Nanobody variants against a YdeI/OmpD-associated protein from Jiangellaceae

The target is a Jiangellaceae protein annotated as bacteriocin-protection, YdeI or OmpD-associated, or possibly one domain of it: MATAEFEALLIDDDGPGCGFALPFDPKAAYGKARAPVLVSVNGTPPFRTTVAVYGGAGWIGLRKAQRADLGVDVGDTVHVAIEPDDQPRVVDVPRELSAALAADPAALRAYESMSFSHRKRYADWIAEGRKQQTRDERAAKAVRMITDGDRTP

The starting binder is a nanobody (VHH): EVQLVESGGGVVQPGGSLRLSCAASGFRLSDWYMSWVRQAPGKGPEWVSWIDGKITIKFYADSVKGRFTISRDNSKNTLYLQMNSLRPEDTALYYCARDTDPVPSGNVDYSSQGTLVTVSS

Computed backbone of the complex, before any changes:
């Protein structure tokens, strides 16, 4: 796979917000326009995002918090390195949910058949529990909801 | 007549540097995408790097990113490859090529003969 490097002007556009346009066609380079990518700005550690399409061009948005961390503003020119993110999208399943699903093969199959987004919502909901008891209770409830066909907690 | 003539190859120790040049004639370098390609002994061609005519974007193969830098001087009609932190696996015949695609795709219409780079201790 190939890394593209270029200079980009940060602009703020009413449609996509603050970010920069890709100076190349992401469909030609990556096989699809809305490609998952790793992006590095000014040599910083890369972040994961997905190319957006705006006005027929690929686009990378930078959120306000990202711009603050990078020390950049609209009107600045930044150095960009971008490459395809070919790693599988993996949900970080909390151990409580993993254990509960392992004990219920039908629930496990149902969970694994869900989209990435739905699987992530269950996992995140359980992980947000501060206490072990809360995480255990949420994992047990999740298994029942998944078995009942509920796609979100 | 389109010609690409490269120079700068040689023998260098691991960790060393070389700078390859590719002088173009018969066309304006600024109108074209350009690539460096290498071929190690007994292997097929491997694309190394690509640059657009207006120097707005560069592409690098994963095997060389962070170590090699492609550049061009359109006033001298010359393409360059700066190779740093060279490794034995960089040993190859290196040639420049005129690329027809606006992203690296391997579609070249003319290439140079090549200059040998040997990295050995």
């Amino acid at each position: 796979m190939a890394t593209a490097e270029f200079e980009a002007l940060l602009i703020d556009d009413d449609g996509p917000g603050c970010g920069f346009a890709l100076p190349f066609d992401p469909k030609a380079a990556y096989g699809k326009a809305r490609a998952p990518v790793l992006v590095s700005v000014n040599g910083t550690p890369p972040f994961r995002t997905t190319v957006a399409v705006y006005g027929g061009a690929g686009w990378i948005g930078l959120r306000k918090a990202q711009r603050a961390d990078l020390g950049v503003d609209v009107g600045d020119t930044v150095h960009v390195a971008i490459e395809p993110d070919d790693q599988p999208r993996v949900v970080d399943v909390p151990r409580e949910l993993s254990a509960a699903l392992a004990a219920d093969p039908a629930a496990l199959r149902a969970y694994e058949s869900m989209s990435f987004s739905h699987r992530k919502r269950y996992a995140d909901w359980i992980a947000e529990g501060r206490k072990q008891q809360t995480r255990d209770e949420r994992a047990a409830k999740a298994v029942r909801m998944i078995t009942d066909g509920d796609r979100t907690p | 007549e389109v010609q690409l003539v490269e120079s700068g190859g040689g023998v260098v120790q691991p960790g060393g540097s070389l700078r390859l040049s590719c002088a173009a004639s018969g066309f304006r370098l600024s109108d074209w995408y350009m690539s460096w390609v290498r071929q190690a002994p007994g292997k097929g061609p491997e694309w190394v790097s690509w640059i657009d005519g207006k120097i707005t974007i560069k592409f690098y193969a994963d095997s060389v990113k962070g170590r090699f830098t492609i550049s061009r001087d359109n006033s001298k009609n010359t393409l360059y490859l700066q190779m740093n932190s060279l490794r034995p696996e960089d040993t190859a015949l290196y040639y420049c090529a005129r690329d027809t695609d606006p992203v690296p795709s391997g579609n070249v219409d003319y290439s140079s003969q090549g200059t040998l780079v040997t990295v050995s201790s």

The site combines the target's N-terminal strand, A2 to E7, with M1, the loop around P23 and F24, the helical residues A28 and A29, and E83 on another strand. Numbering is sequential along each chain and follows no antibody scheme. All structures and effects here are computed predictions, unconfirmed by experiment.

In the starting model, binder K58, Y60 and D62 form backbone hydrogen bonds with target E5, T3 and M1, respectively. Binder I57 rests against target A4, F6, P23 and F24, binder F59 against A4 and F24, and binder V103, in CDR3, against F24, A28 and A29. Binder W47 covers target A2. Target E83 forms a salt bridge with binder K65 and also lies near the like charge of binder D62. Each variant mutates the binder and is compared with its parent, the best design up to that point.

T56→K is predicted to weaken binding sharply. The parent's threonine, in CDR2, only grazes target E5, F6 and E7, and with lysine the model cannot place the binder reliably. A positive charge might seem suited to the two glutamates, but their proximity is evidently not enough.

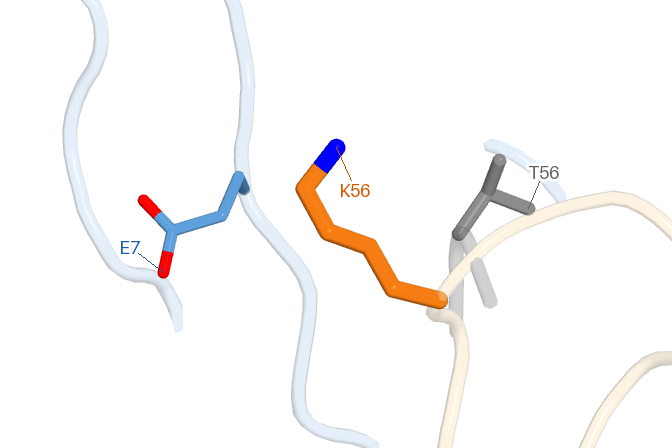
T56→K laid onto the parent's pose near target E7, with the old side chain gray, the new one orange and target residues blue. Each close-up shows one of several predicted models, with close polar atoms joined by dashes; the text counts only contacts that most of the models share.

T56→S also ranks far lower, with no dependable binding geometry. Serine keeps the hydroxyl of threonine and lacks only its methyl group. Since T56 has so little contact with the target, its branched shape may matter more for holding the binder's own backbone as it approaches the target strand.

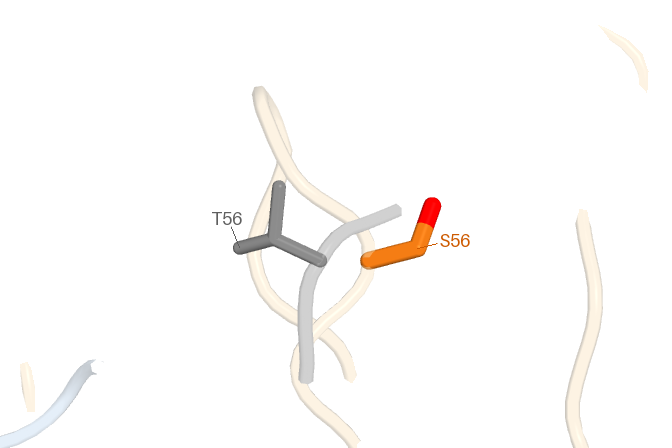
T56→S laid onto the parent's pose.

With I57→V, the modelled interaction gets stronger. Isoleucine, at the end of CDR2, touches target A4, F6, P23 and F24, whereas valine keeps only P23. Valine is still branched and hydrophobic but one carbon smaller, so it may let the neighboring backbones pair with less crowding, even as it touches less of the target. V57 is carried forward.

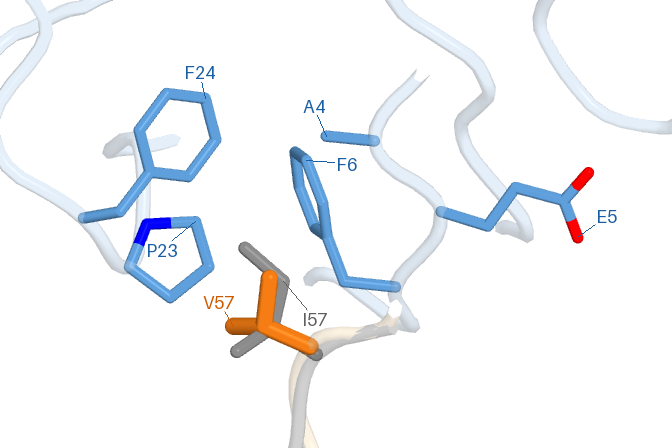
I57→V with target A4, E5, F6, P23 and F24.

T56→R leaves the ranking essentially unchanged. Arginine brushes target E5, F6 and E7 as threonine does, and lightly reaches P23, while binder V57 shifts its packing from target P23 to F6. This looks like an even exchange, and it shows that a residue without threonine's branching can serve here. The parent keeps T56.

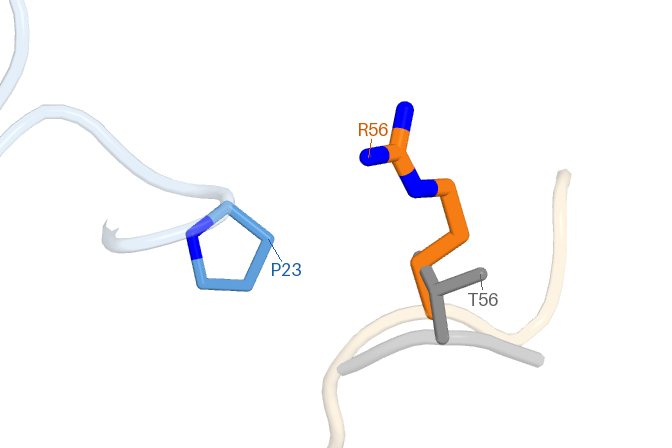
T56→R with target P23.

T56→A is expected to hurt badly. Alanine has neither the hydroxyl nor the branch, and the light contact with the target strand gives way to an uncertain placement of the whole binder. Small residues may provide too little local support, though the contacts do not explain why arginine is tolerated and lysine, tried on a different parent, is not.

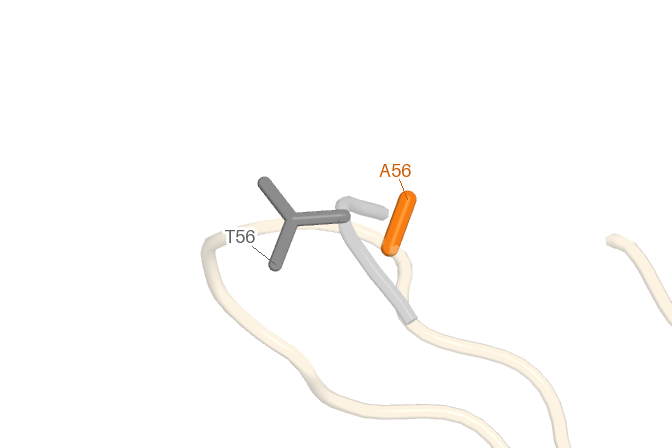
T56→A in close-up.

F59→Y greatly weakens the modelled interaction. In the current parent, F59 lies just past CDR2 against target A4, F24 and A29, and with tyrosine no convincing complex emerges. The only addition is a hydroxyl, which probably finds neither room nor a hydrogen-bond partner among these nonpolar side chains.

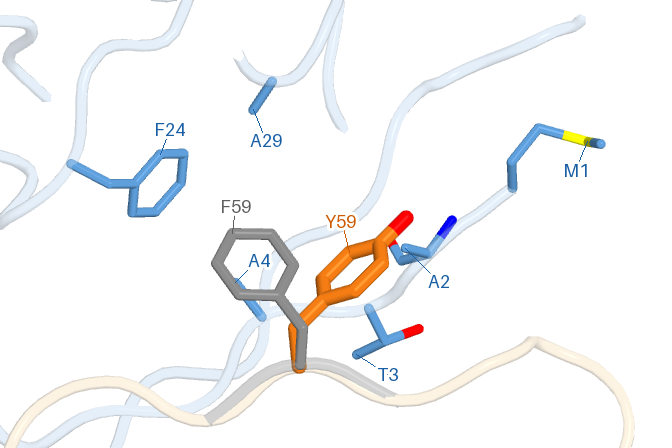
F59→Y laid onto the parent's pose, with target M1, A2, T3, A4, F24 and A29.

F59→I ranks far below the parent, and the binder's position becomes uncertain. Hydrophobic character alone therefore seems insufficient. Isoleucine is shorter and branches near the backbone, so it probably cannot span target A4, F24 and A29 as the flat ring does.

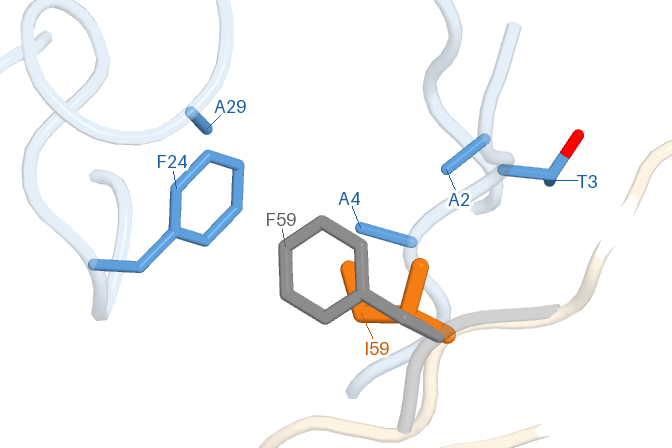
F59→I laid onto the parent's pose, with target A2, T3, A4, F24 and A29.

W32→S is predicted to strengthen binding. Neither residue at this CDR1 position makes lasting contact with the target, so the contacts offer no explanation. Removing a bulky ring may change how the binder's loops settle against each other. S32 joins V57 in the parent.

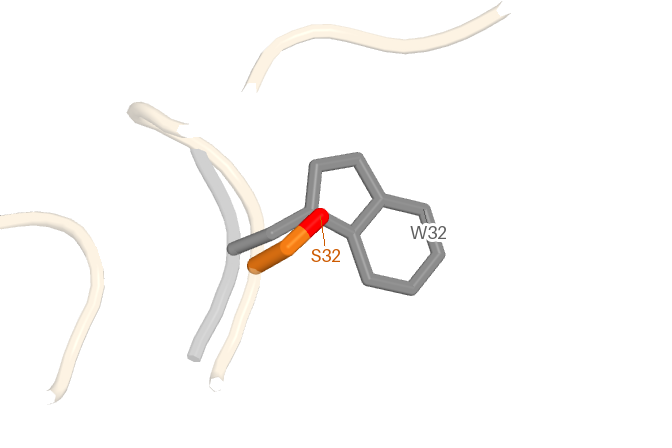
W32→S in close-up.

V57→S/F59→Q is expected to hurt severely. The parent's valine meets target P23 and its phenylalanine meets A4, F24 and A29, while the variant has no reliable pose. Two polar side chains are likely a poor match for this nonpolar surface, although their separate shares of the loss are unknown.

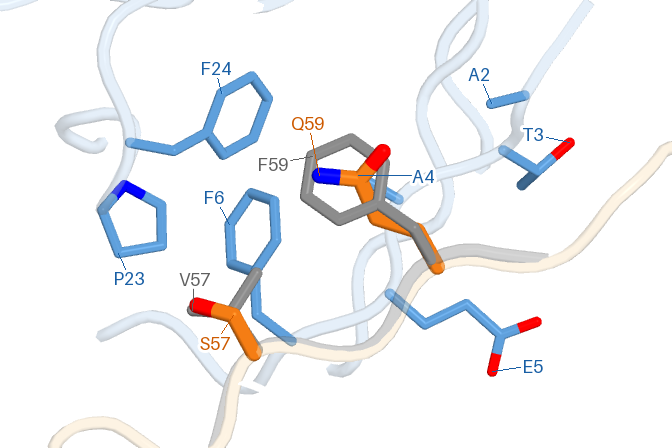
V57→S/F59→Q laid onto the parent's pose, with target A2, T3, A4, E5, F6, P23 and F24.

F59→P makes the modelled interaction much weaker and leaves the complex poorly defined. The ring that covers target A4, F24 and A29 is gone. Proline also restricts the backbone between binder K58 and Y60, which may disturb their hydrogen bonds to the target strand.

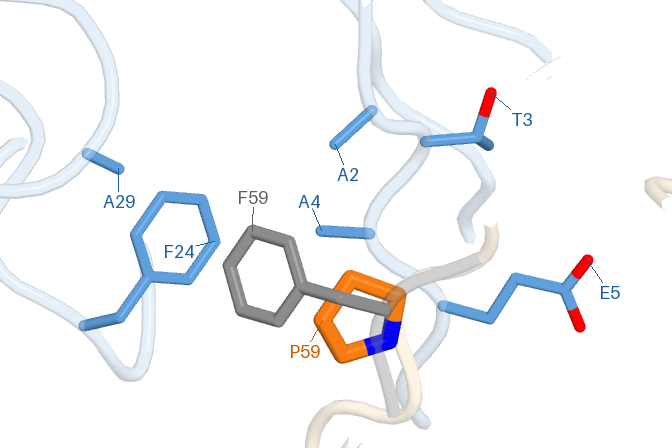
F59→P laid onto the parent's pose, with target A2, T3, A4, E5, F24 and A29.

I55→Y/F59→Y ranks far lower. Binder I55, in CDR2, has no persistent target contact to lose, but F59 does, and the model again finds no trustworthy arrangement. Tyrosine at 59 is damaging alone and could account for the result, and the second tyrosine does not rescue it.

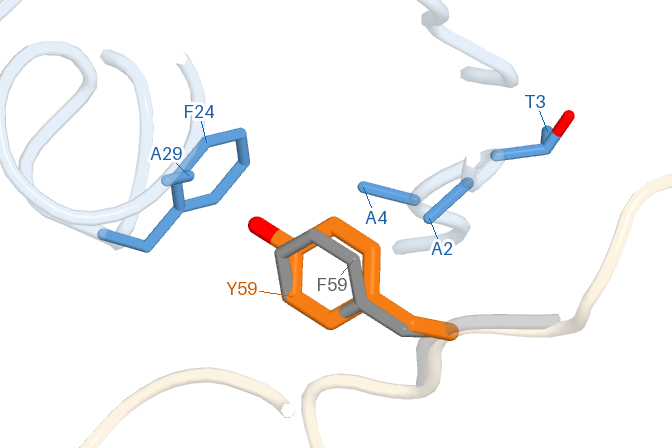
F59→Y from the double variant, laid onto the parent's pose, with target A2, T3, A4, F24 and A29.

For I55→K/V103→F, predicted binding is much weaker. In this parent, V103 sits against target A28 and A29, and the variant cannot be placed with confidence. A phenyl ring may be too large for that spot on the helix, but the new charge at binder position 55 could also contribute.

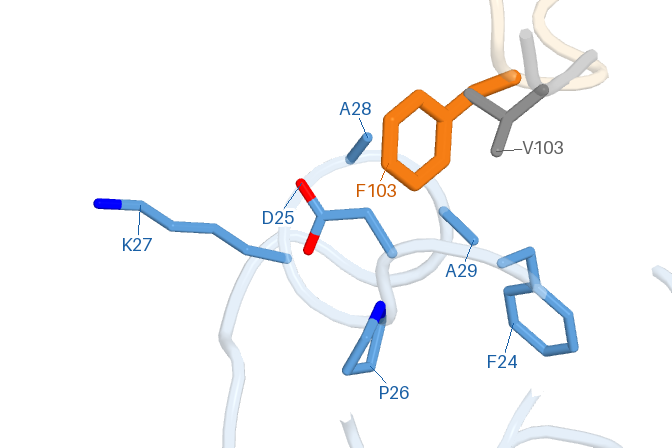
V103→F from the double variant, laid onto the parent's pose, with target F24, D25, P26, K27, A28 and A29.

D101→S/V108→Y is expected to help. Neither CDR3 position holds a consistent target contact before or after, yet binder V103 now packs against target F24, a contact present at the start but missing in the parent. The pair may reshape the loop so that V103 sits better. Their effects cannot be separated, and both are carried forward.

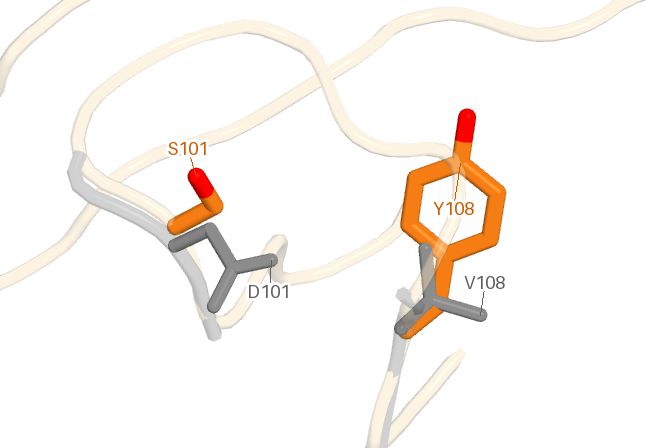
D101→S/V108→Y in close-up.

V103→P is predicted to weaken binding considerably. Valine fits against target F24, A28 and A29, whereas proline loses F24 and only skims the alanines, perhaps because it bends the loop differently. Binder I55 picks up target P23 and binder F59 picks up target A2, but these additions do not compensate.

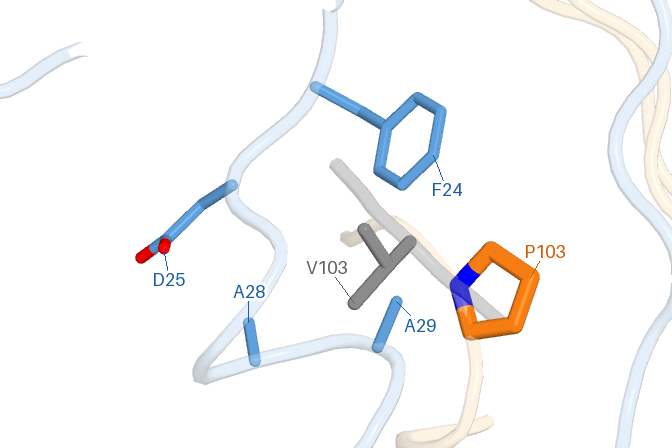
V103→P with target F24, D25, A28 and A29.

V103→Y ranks much lower as well. Despite its size, tyrosine retains only target A28 and gives up F24 and A29. A compact aliphatic side chain seems to fit where the target's loop meets its helix, while a long aromatic one may have to turn away.

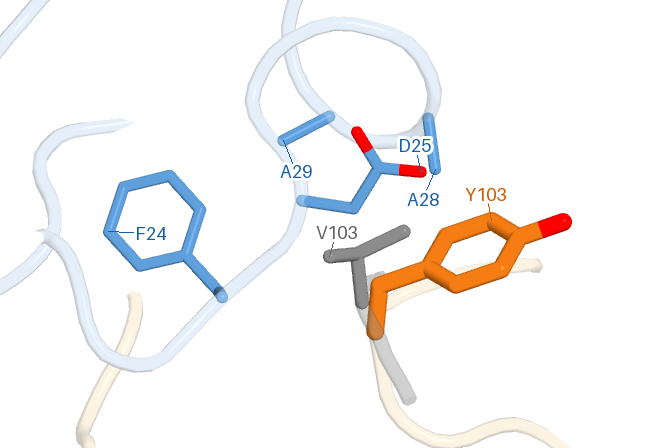
V103→Y with target F24, D25, A28 and A29.

F59→I, now on the parent carrying S32, S101 and Y108, again makes the modelled interaction far weaker. Phenylalanine here contacts target A4 and F24, and isoleucine yields no credible pose. The changes in CDR1 and CDR3 have apparently not relaxed the need for the ring.

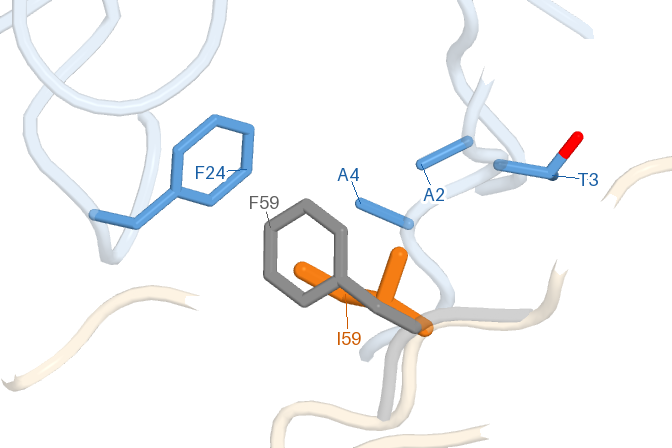
F59→I laid onto the parent's pose, with target A2, T3, A4 and F24.

K58→Q is expected to hurt a great deal. The parent's lysine bonds to target E5 through its backbone, which glutamine could also do in principle, yet the binder loses its well-defined placement. That bond alone does not explain the result. The positive charge may help near the acidic target residues E5 and E7, or the side chain may support the binder's own structure.

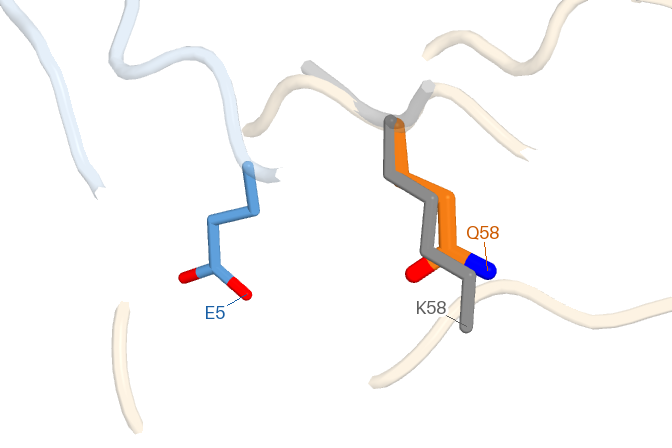
K58→Q laid onto the parent's pose, with target E5.

F59→M ranks far below the parent. Methionine still reaches target A4 and F24, but the surrounding contacts shift: binder V57 gains target F6, while binder D62 loses its packing against target M1 and binder V103 loses target F24. A flexible chain can apparently touch the same residues as the rigid ring without holding the rest of the interface in place.

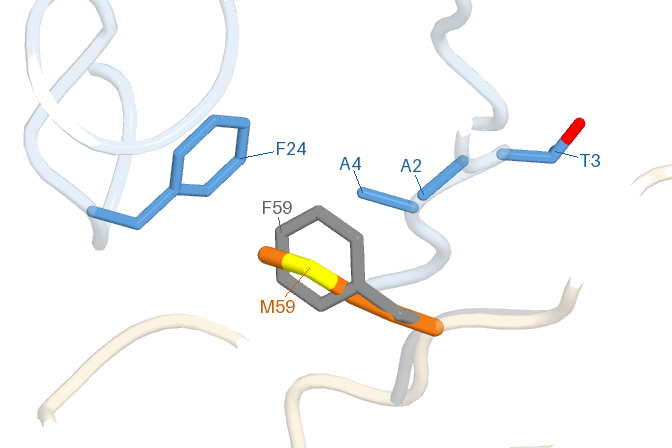
F59→M with target A2, T3, A4 and F24.

The best design overall carries W32→S/I57→V/D101→S/V108→Y and ranks far above the start, with a moderately confident predicted interface: EVQLVESGGGVVQPGGSLRLSCAASGFRLSDSYMSWVRQAPGKGPEWVSWIDGKITVKFYADSVKGRFTISRDNSKNTLYLQMNSLRPEDTALYYCARDTSPVPSGNYDYSSQGTLVTVSS

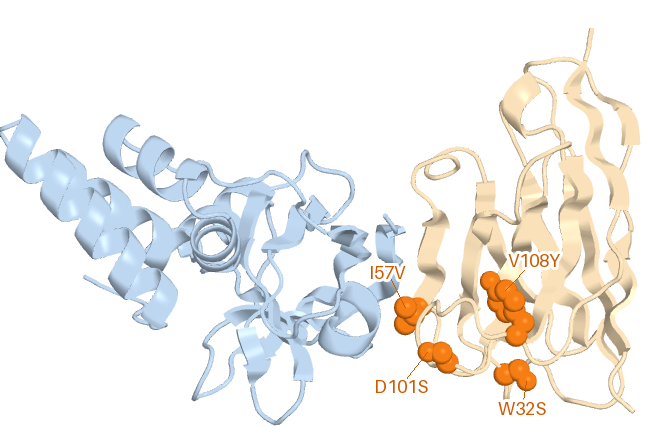
The final complex, with the target pale blue, the binder pale orange and the side chains that differ from the start as orange spheres.

The predictions favor a binder that pairs its backbone with the target's N-terminal strand and covers the nonpolar patch around target F24. Binder K58, Y60 and D62 provide the pairing, with lysine preferred over glutamine at 58. Binder W47 lies on target A2, and binder K65 makes a hydrogen bond to target T3 and a salt bridge with E83. Binder positions 47, 60, 62 and 65 are never varied, so their side-chain preferences remain open.

On the nonpolar patch, the predictions favor phenylalanine at binder position 59, where tyrosine, isoleucine, methionine and proline all rank far lower. They favor compact valine at 57 over isoleucine, and at 103 over proline or tyrosine. Position 56 accepts threonine or arginine, while lysine, serine and alanine are best avoided despite how little it touches. Away from direct contact, S32 and the S101/Y108 pair are worth keeping, possibly because they help position the loops that meet the target.